The starting design was an antibody Fv aimed at a stress-response A/B barrel domain-containing protein from Umbelopsis.

Target sequence: MTVVHVVLVKFKAEVGEAMKQELCNKVVSLKDVIPGIIKASAGKNFSDRSKGFEWGWVFEHTSKKDLDDYAVHPAHQEFVKLLGNYRTDILAFDYEI

Starting design: VH: EVQLQESGPSLVKPSQTLSLTCSVTGDSKSLYYWSWIRKFPGNKLEYMGYIYYSGSTYYHPSLKSRISITRDTSKNQYYLQLNSVTTEDTATYYCASSDGDVWGAGTTVTVSS VL: DIVLTQSPATLSVTPGDSVSLSCRASQSVSWFLHWYQQKSHESPRLLIKYTSTRASGIPSRFSGSGSGTDFTLSINSVETEDFGMYFCQQVKSNSQTFGGGTKLEIK

Backbone model:
């Protein structure tokens, strides 16, 4: 079963747009080094119904196991550590297709 | 604290198979893959391949026909086999874990008649 | 394979000098680049991971920067224990590769 992993983030007020874009480029680049990622995209919100969430990304993984492996992979862990310096809130939503 | 240690023969004859063991001690739960790297005379490092905690392997294309990396999870050991060695395979062999956070001490292997 | 070219091959300095070591990749490795130190008769020691993150226990005088194809390891105020070999490694592709190294030596 293919798994869809959706993440939304809010950023600290002082974080500029260039840094937000860089973080999104880095998270998408994880598909180059972490197995089991079918596709990855990231982008800035343009909806007014997003409860203050500003940016997000969507990953498709080949299985729940591959999502679990992604979560603990060192490259992902380093990205999470980096992101934590800039974000104030994060939401994850996962489903199968 | 995690430690890695390589063991195996220090001398192998040409055309034979080089077999090395990487023994892992300490808490290795945070380690996700194990690599074999070698350093040639003259300080050139070559990445040989890895084995993932799931058992999946990757081998550098230049070695693909000759290399095998396997494991025994019950012994917490990881193995390198390199077939049909020549004098050009003389090197110090290291095992390393995850993004190079932990390295073994290395073992020097000479391939000579 | 992605070729990493390190320069200079040898760098002779006096303790207290600040230095920069270069690593250039033949194609983009994004931010997936590590730096190692290796002293005589020792295993490589991870200094910097993912371009700019210092590994645990690494002094703040070491820093990394760059992106894509051009990367720099900086050492502010070199200390006597810093002399030795320095290697970069790309981990973007499964065919991971190392640079040829830069020797940091006392002038």
């Amino acid at each position: 079963m293919t798994v869809v992993h959706v993440v939304l983030v809010k950023f600290k007020a002082e974080v500029g747009e260039a840094m937000k874009q860089e973080l999104c480029n880095k998270v998408v680049s994880l598909k180059d080094v972490i197995p089991g990622i079918i596709k990855a995209s990231a982008g800035k919100n343009f909806s007014d119904r997003s409860k203050g969430f500003e940016w997000g990304w969507v990953f498709e993984h080949t299985s729940k196991k591959d999502l679990d492996d992604y979560a603990v992979h060192p490259a992902h862990q380093e990205f999470v550590k980096l992101l934590g310096n800039y974000r104030t809130d994060i939401l994850a939503f996962d489903y199968e297709i | 604290e995690v430690q890695l240690q390589e063991s195996g023969p220090s001398l192998v004859k040409p055309s034979q198979t080089l077999s090395l063991t990487c023994s892992v001690t300490g808490d290795s739960k945070s380690l996700y893959y194990w690599s074999w790297i070698r350093k040639f005379p003259g300080n050139k490092l070559e990445y040989m391949g890895y084995i993932y905690y799931s058992g999946s392997t990757y081998y550098h294309p230049s070695l693909k026909s000759r290399i095998s990396i396997t494991r025994d999870t019950s012994k917490n050991q990881y193995y390198l086999q390199l077939n049909s060695v020549t004098t050009e395979d003389t090197a110090t062999y290291y095992c390393a874990s995850s993004d190079g956070d932990v390295w073994g001490a290395g073992t020097t292997v000479t391939v000579s008649s | 394979d992605i070729v990493l070219t390190q320069s200079p091959a040898t760098l002779s300095v006096t303790p207290g000098d600040s230095v920069s070591l270069s690593c250039r990749a033949s194609q983009s490795v994004s931010w997936f680049l590590h730096w190692y130190q290796q002293k005589s008769h020792e295993s490589p020691r991870l200094l910097i991971k993912y371009t700019s993150t210092r590994a645990s226990g690494i002094p703040s005088r070491f820093s990394g920067s760059g992106s894509g194809t051009d990367f720099t390891l900086s050492i502010n105020s070199v200390e006597t224990e810093d002399f030795g070999m320095y290697f970069c490694q790309q981990v973007k592709s499964n065919s991971q590769t190392f640079g040829g190294g830069t020797k940091l030596e006392i002038k």

Binder residues carry H: (heavy) or L: (light) and are numbered sequentially along each chain; target residues have no prefix. All structures and binding changes were computed, and none was confirmed by measurement.

The site was mostly helical. H:Y32 (CDR-H1) lay against V72 and P74, with H:D99 (CDR-H3) also on P74. In CDR-H2, H:Y52 hydrogen-bonded to H73 and H:Y53 to D69. L:W31 and L:F32 (CDR-L1) covered K26, S29, L30, V33, E78 and F79. L:Y50 and L:T53 (CDR-L2) met A75 and E78, and L:K92 (CDR-L3) rested on D32.

## Mutant 1

After H:Y53N + L:K49Y + L:Y50F, predicted affinity fell far below that of the template, the best design so far. No reliable pose emerged. Phenylalanine lacks the hydroxyl L:Y50 offered the A75 backbone, and asparagine may have been too short to reach D69. Framework residue L:K49 had only grazed E78.

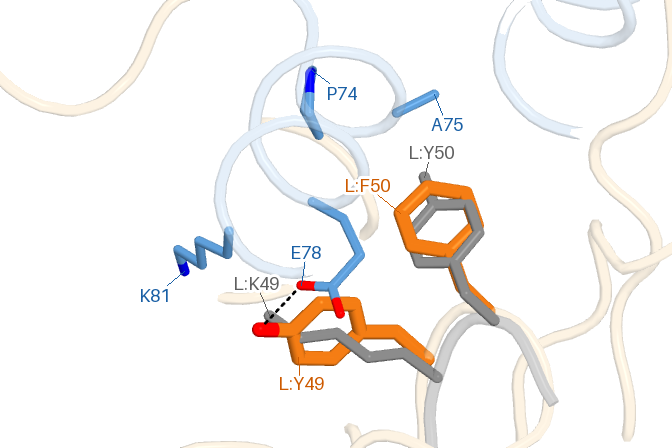
L:Y50F and L:K49Y near A75, E78 and K81, with old side chains gray, new ones orange and target residues blue. Here and below, any dashes link polar atoms that lie close in one sampled model; a bond that most other predictions lack is treated as absent in the text.

## Mutant 2

The binder with H:S54D + L:S30N + L:S95P was a stronger predicted hit and became the template. H:S54 had hardly reached K65, whereas aspartate formed a salt bridge with it, plausibly outweighing repulsion from nearby D69. H:Y32 took over packing against H73 from H:Y52. Neither light-chain edit changed a contact.

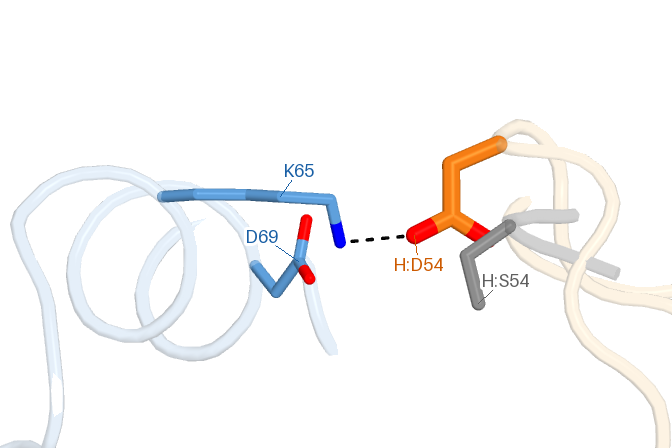
H:S54D beside K65 and D69.

## Mutant 3

With H:Y32N + H:Y53N + L:V91W, modelled binding weakened sharply, leaving no dependable pose. The tyrosines had covered D69 and V72 through P74, a surface small amides would struggle to span. Tryptophan may also have crowded the CDR-L3 position near V33.

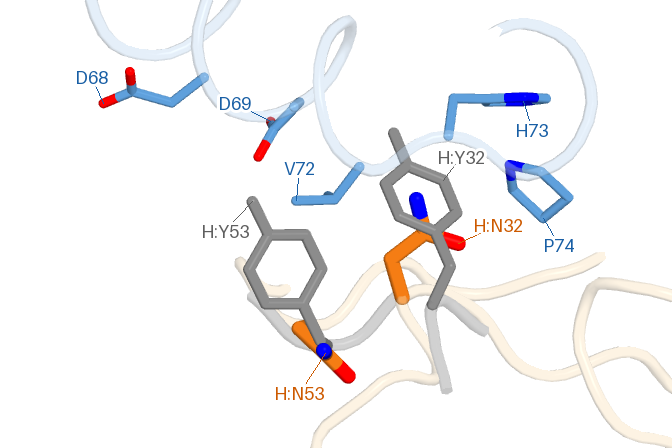
H:Y32N and H:Y53N by D69, V72, H73 and P74.

## Mutant 4

Given L:N30S + L:N94S + L:P95S, the model expected diminished binding. The contacts did not explain it: L:30 still brushed S29, and the other positions stayed off the target. Losing proline might have loosened CDR-L3.

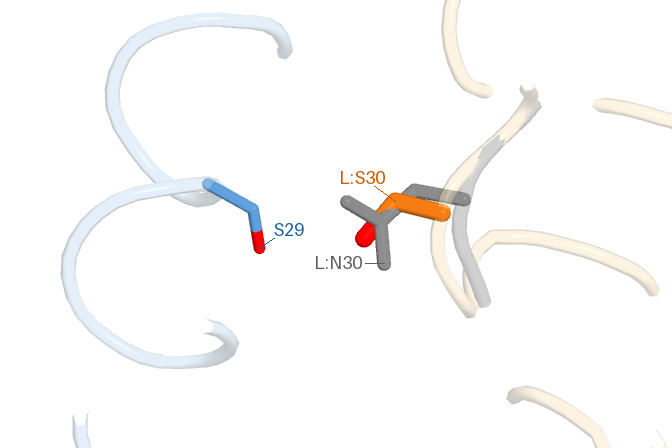
L:N30S next to S29.

## Mutant 5

Variant H:Y52D + H:Y53E + L:K92N showed a large predicted loss in affinity and could not be placed with confidence. Rings that had met P35, D69 and V72 became acids near an acidic patch, which probably repelled them. The lysine against D32 went too.

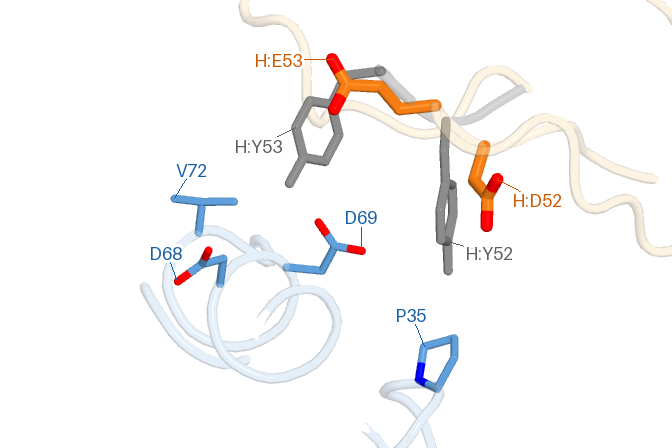
H:Y52D and H:Y53E near P35, D68, D69 and V72.

## Mutant 6

After H:Y53M + L:Y50L + L:K92A, computed affinity dropped far below the template's, and the pose was uncertain. Methionine and leucine kept hydrophobic bulk but could not reproduce the tyrosines' hydrogen bonds to D69 and A75. Alanine offered D32 little.

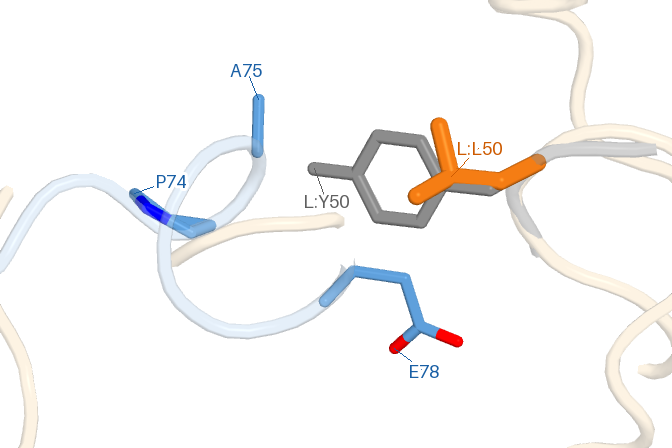
L:Y50L overlaid on the template's pose near P74, A75 and E78.

## Mutant 7

The binder with H:D54N + L:Y50I + L:V91F was a much weaker predicted hit, without a trustworthy pose. H:Y53 was intact this time, but the charge pairing with K65 and the hydroxyl facing A75 were both removed, and L:91 grew bulkier. Any of these could have contributed.

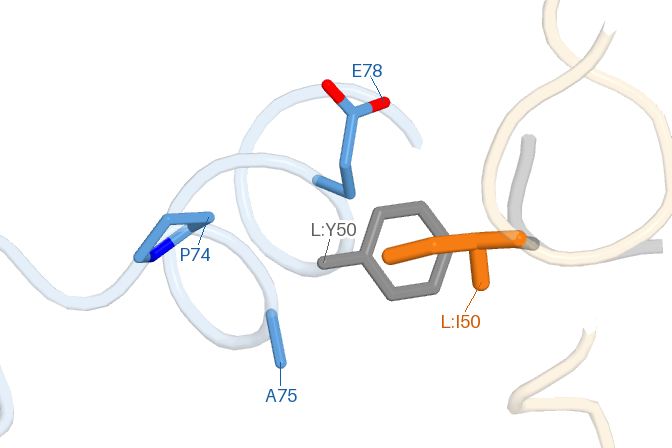
L:Y50I near P74, A75 and E78.

## Mutant 8

With H:Y32F + L:N30S + L:A55V, predicted binding held steady, and the template was kept. Phenylalanine retained the contacts with V72, H73 and P74 and also touched D69, suggesting that the ring did most of the work here. L:S30 still skimmed S29, and L:V55 stayed off the target.

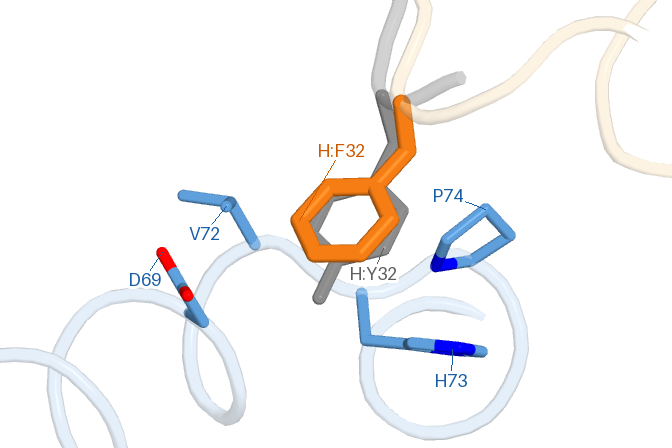
H:Y32F against D69, V72, H73 and P74.

## Mutant 9

Given H:Y52R + L:V91I + L:N94D, the model expected improved binding, and this became the template. Arginine traded the P35 contact for a salt bridge with D69. H:Y32 gained a hydrogen bond to D69, and H:D54 no longer sat close to that like charge. Better charge matching was the likely benefit, since L:I91 only grazed V33 and L:D94 made no lasting contact.

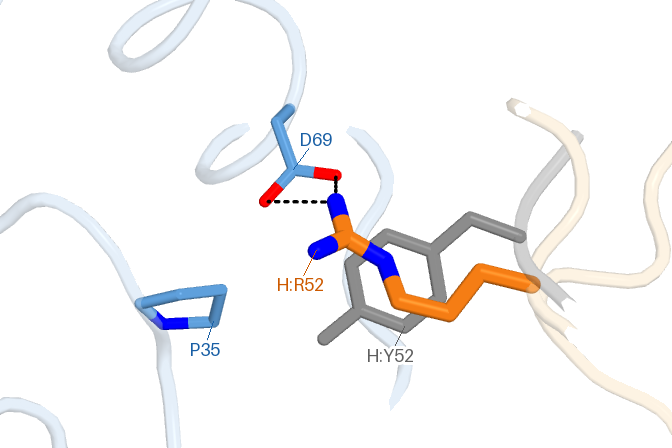
H:Y52R with P35 and D69.

## Mutant 10

Variant H:S98I + L:K49R + L:K92Y suffered a large predicted loss in affinity and had no convincing pose. Only L:K92 had made a substantial contact, and tyrosine removed its positive charge beside D32. Larger side chains near P74 (H:98) and E78 (L:49) may also have fitted poorly.

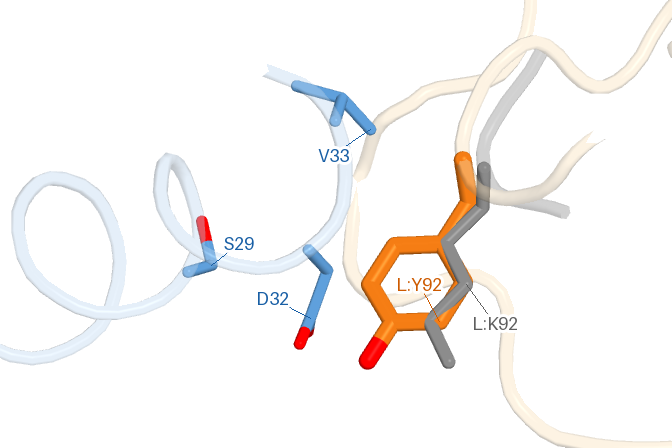
L:K92Y overlaid on the template's pose near S29, D32 and V33.

## Mutant 11

After H:R52I + H:D99Q + L:I91Y, predicted affinity was far lower and the binder's placement unresolved. Isoleucine could not form the D69 salt bridge. H:D99 had been only marginally on P74, while L:91, at the edge of V33, again received an aromatic it may have lacked room for.

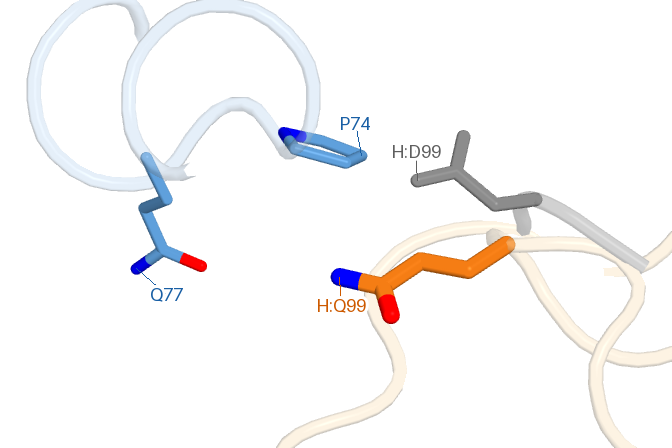
H:D99Q overlaid on the template's pose near P74 and Q77.

## Mutant 12

The binder with H:Y53F + L:K49R + L:Y50A was a far weaker predicted hit, with no reliable pose. H:F53 kept the ring but lacked the hydroxyl for D69. Alanine gave up L:Y50's hydrogen bond and most of its surface against A75 and E78, so the hydroxyl alone could not be blamed.

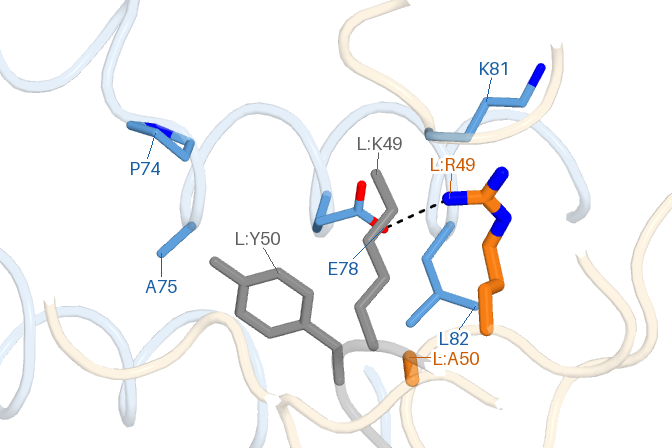
L:Y50A and L:K49R near A75, E78, K81 and L82.

## Mutant 13

With H:Y32F + H:Y53G + L:K92L, modelled binding weakened greatly. H:F32 stayed on V72, H73 and P74, but both tyrosine hydrogen bonds to D69 vanished, probably at real cost. L:L92 touched D32 and added V33, while L:W31 lost its contact with E78.

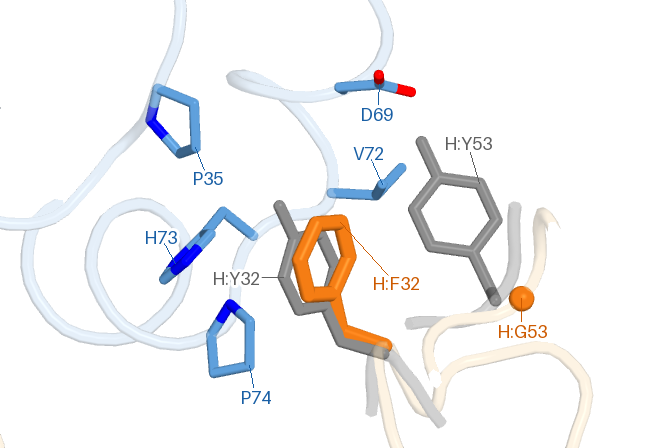
H:Y32F and H:Y53G by D69, V72, H73 and P74.

## Mutant 14

Given H:Y53I + L:Y50L + L:K92Q, the model expected greatly diminished binding and settled on no clear pose. Aliphatic side chains again replaced the hydrogen-bonding partners of D69 and A75. Glutamine kept some of lysine's reach toward D32, but none of its charge.

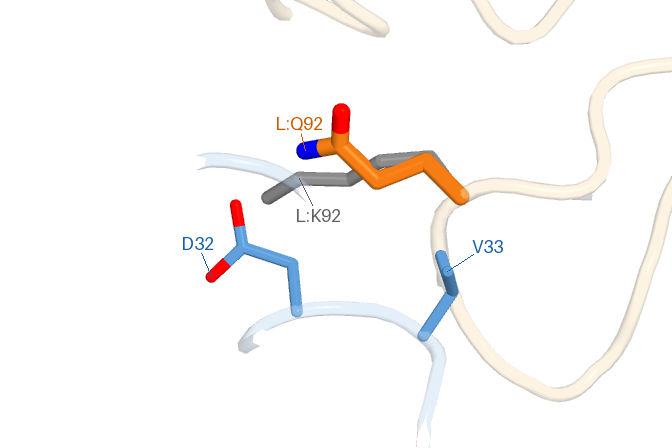
L:K92Q overlaid on the template's pose near D32 and V33.

## Mutant 15

Variant H:Y53R + L:N30S + L:S52T showed a predicted loss in affinity. Arginine might seem suited to D69, yet it only brushed V72. Both tyrosine hydrogen bonds to D69 were lost, and H:D54 was again close to that acid, which likely explained the decline. The light-chain edits changed no contacts.

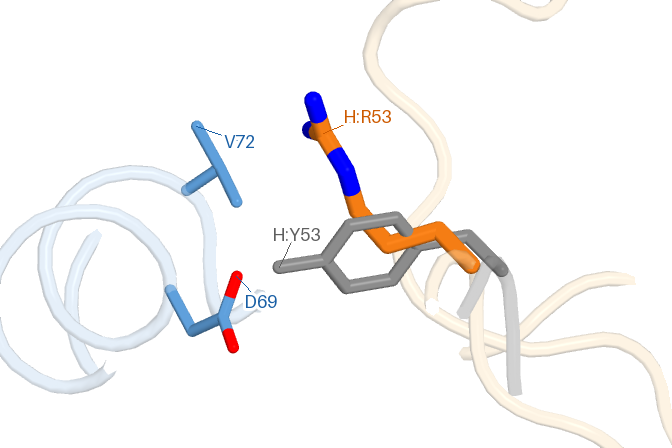
H:Y53R near D69 and V72.

## Mutant 16

After H:R52K + L:N30S + L:S93G, the binder showed a predicted gain in affinity and became the template. Lysine preserved the D69 salt bridge, L:S30 still grazed S29, and L:G93 made no stable contact. L:K92 gained packing against V33, perhaps because the neighbouring glycine let CDR-L3 adjust, though no edit was isolated.

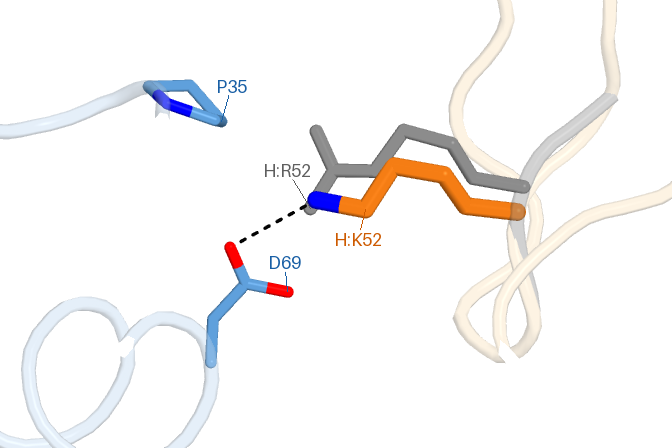
H:R52K with P35 and D69.

## Mutant 17

The binder with H:Y32R + H:Y53N + H:S98D was a much weaker predicted hit. H:R32 kept only a glancing contact with V72, while H:N53 and H:D98 had no persistent target contact. H:Y33 moved onto P74, apparently too little to replace the lost rings and their hydrogen bonds to D69.

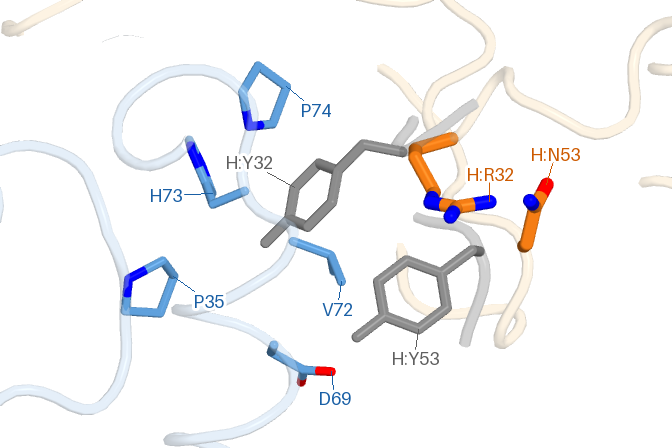
H:Y32R and H:Y53N by D69, V72, H73 and P74.

## What the predictions favored

Mutant 16 was the best design, with a confidently modelled interface and predicted binding far better than the start's. It carried H:Y52K + H:S54D + L:V91I + L:S93G + L:N94D + L:S95P, with L:30 back to serine.

Final design: VH: EVQLQESGPSLVKPSQTLSLTCSVTGDSKSLYYWSWIRKFPGNKLEYMGYIKYDGSTYYHPSLKSRISITRDTSKNQYYLQLNSVTTEDTATYYCASSDGDVWGAGTTVTVSS VL: DIVLTQSPATLSVTPGDSVSLSCRASQSVSWFLHWYQQKSHESPRLLIKYTSTRASGIPSRFSGSGSGTDFTLSINSVETEDFGMYFCQQIKGDPQTFGGGTKLEIK

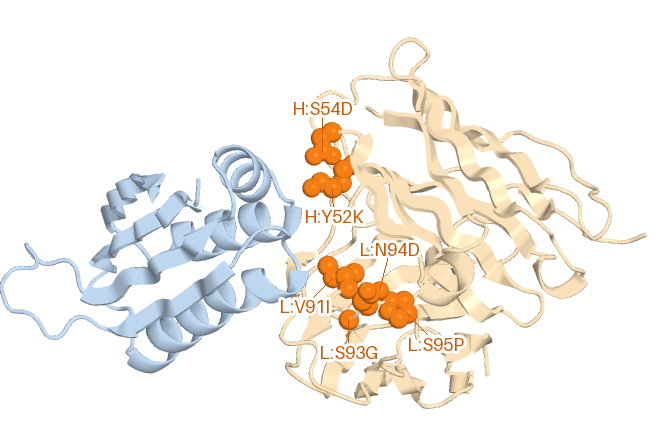
The final complex, with the target pale blue, the binder pale orange and side chains differing from the start as orange spheres.

Edits always came in groups, so these preferences were inferred. On the heavy chain, the predictions favored matched charges: lysine or arginine at H:52 for D69, and aspartate at H:54 for K65. They favored tyrosine at H:53 to hydrogen-bond with D69, and an aromatic at H:32 over V72 through P74. Phenylalanine was tolerated there before H:Y32 gained its own bond to D69.

On the light chain, they favored tyrosine at L:50 for the A75 backbone and lysine at L:92 against D32 and V33. L:W31, L:F32 and L:T53 supplied further packing and hydrogen bonds but were never varied.

The changes to avoid, each seen only in mutants with lower predicted affinity, were replacing H:Y53, L:Y50 or L:K92, removing the ring at H:32, putting acids at H:52 and H:53, and placing an aromatic at L:91.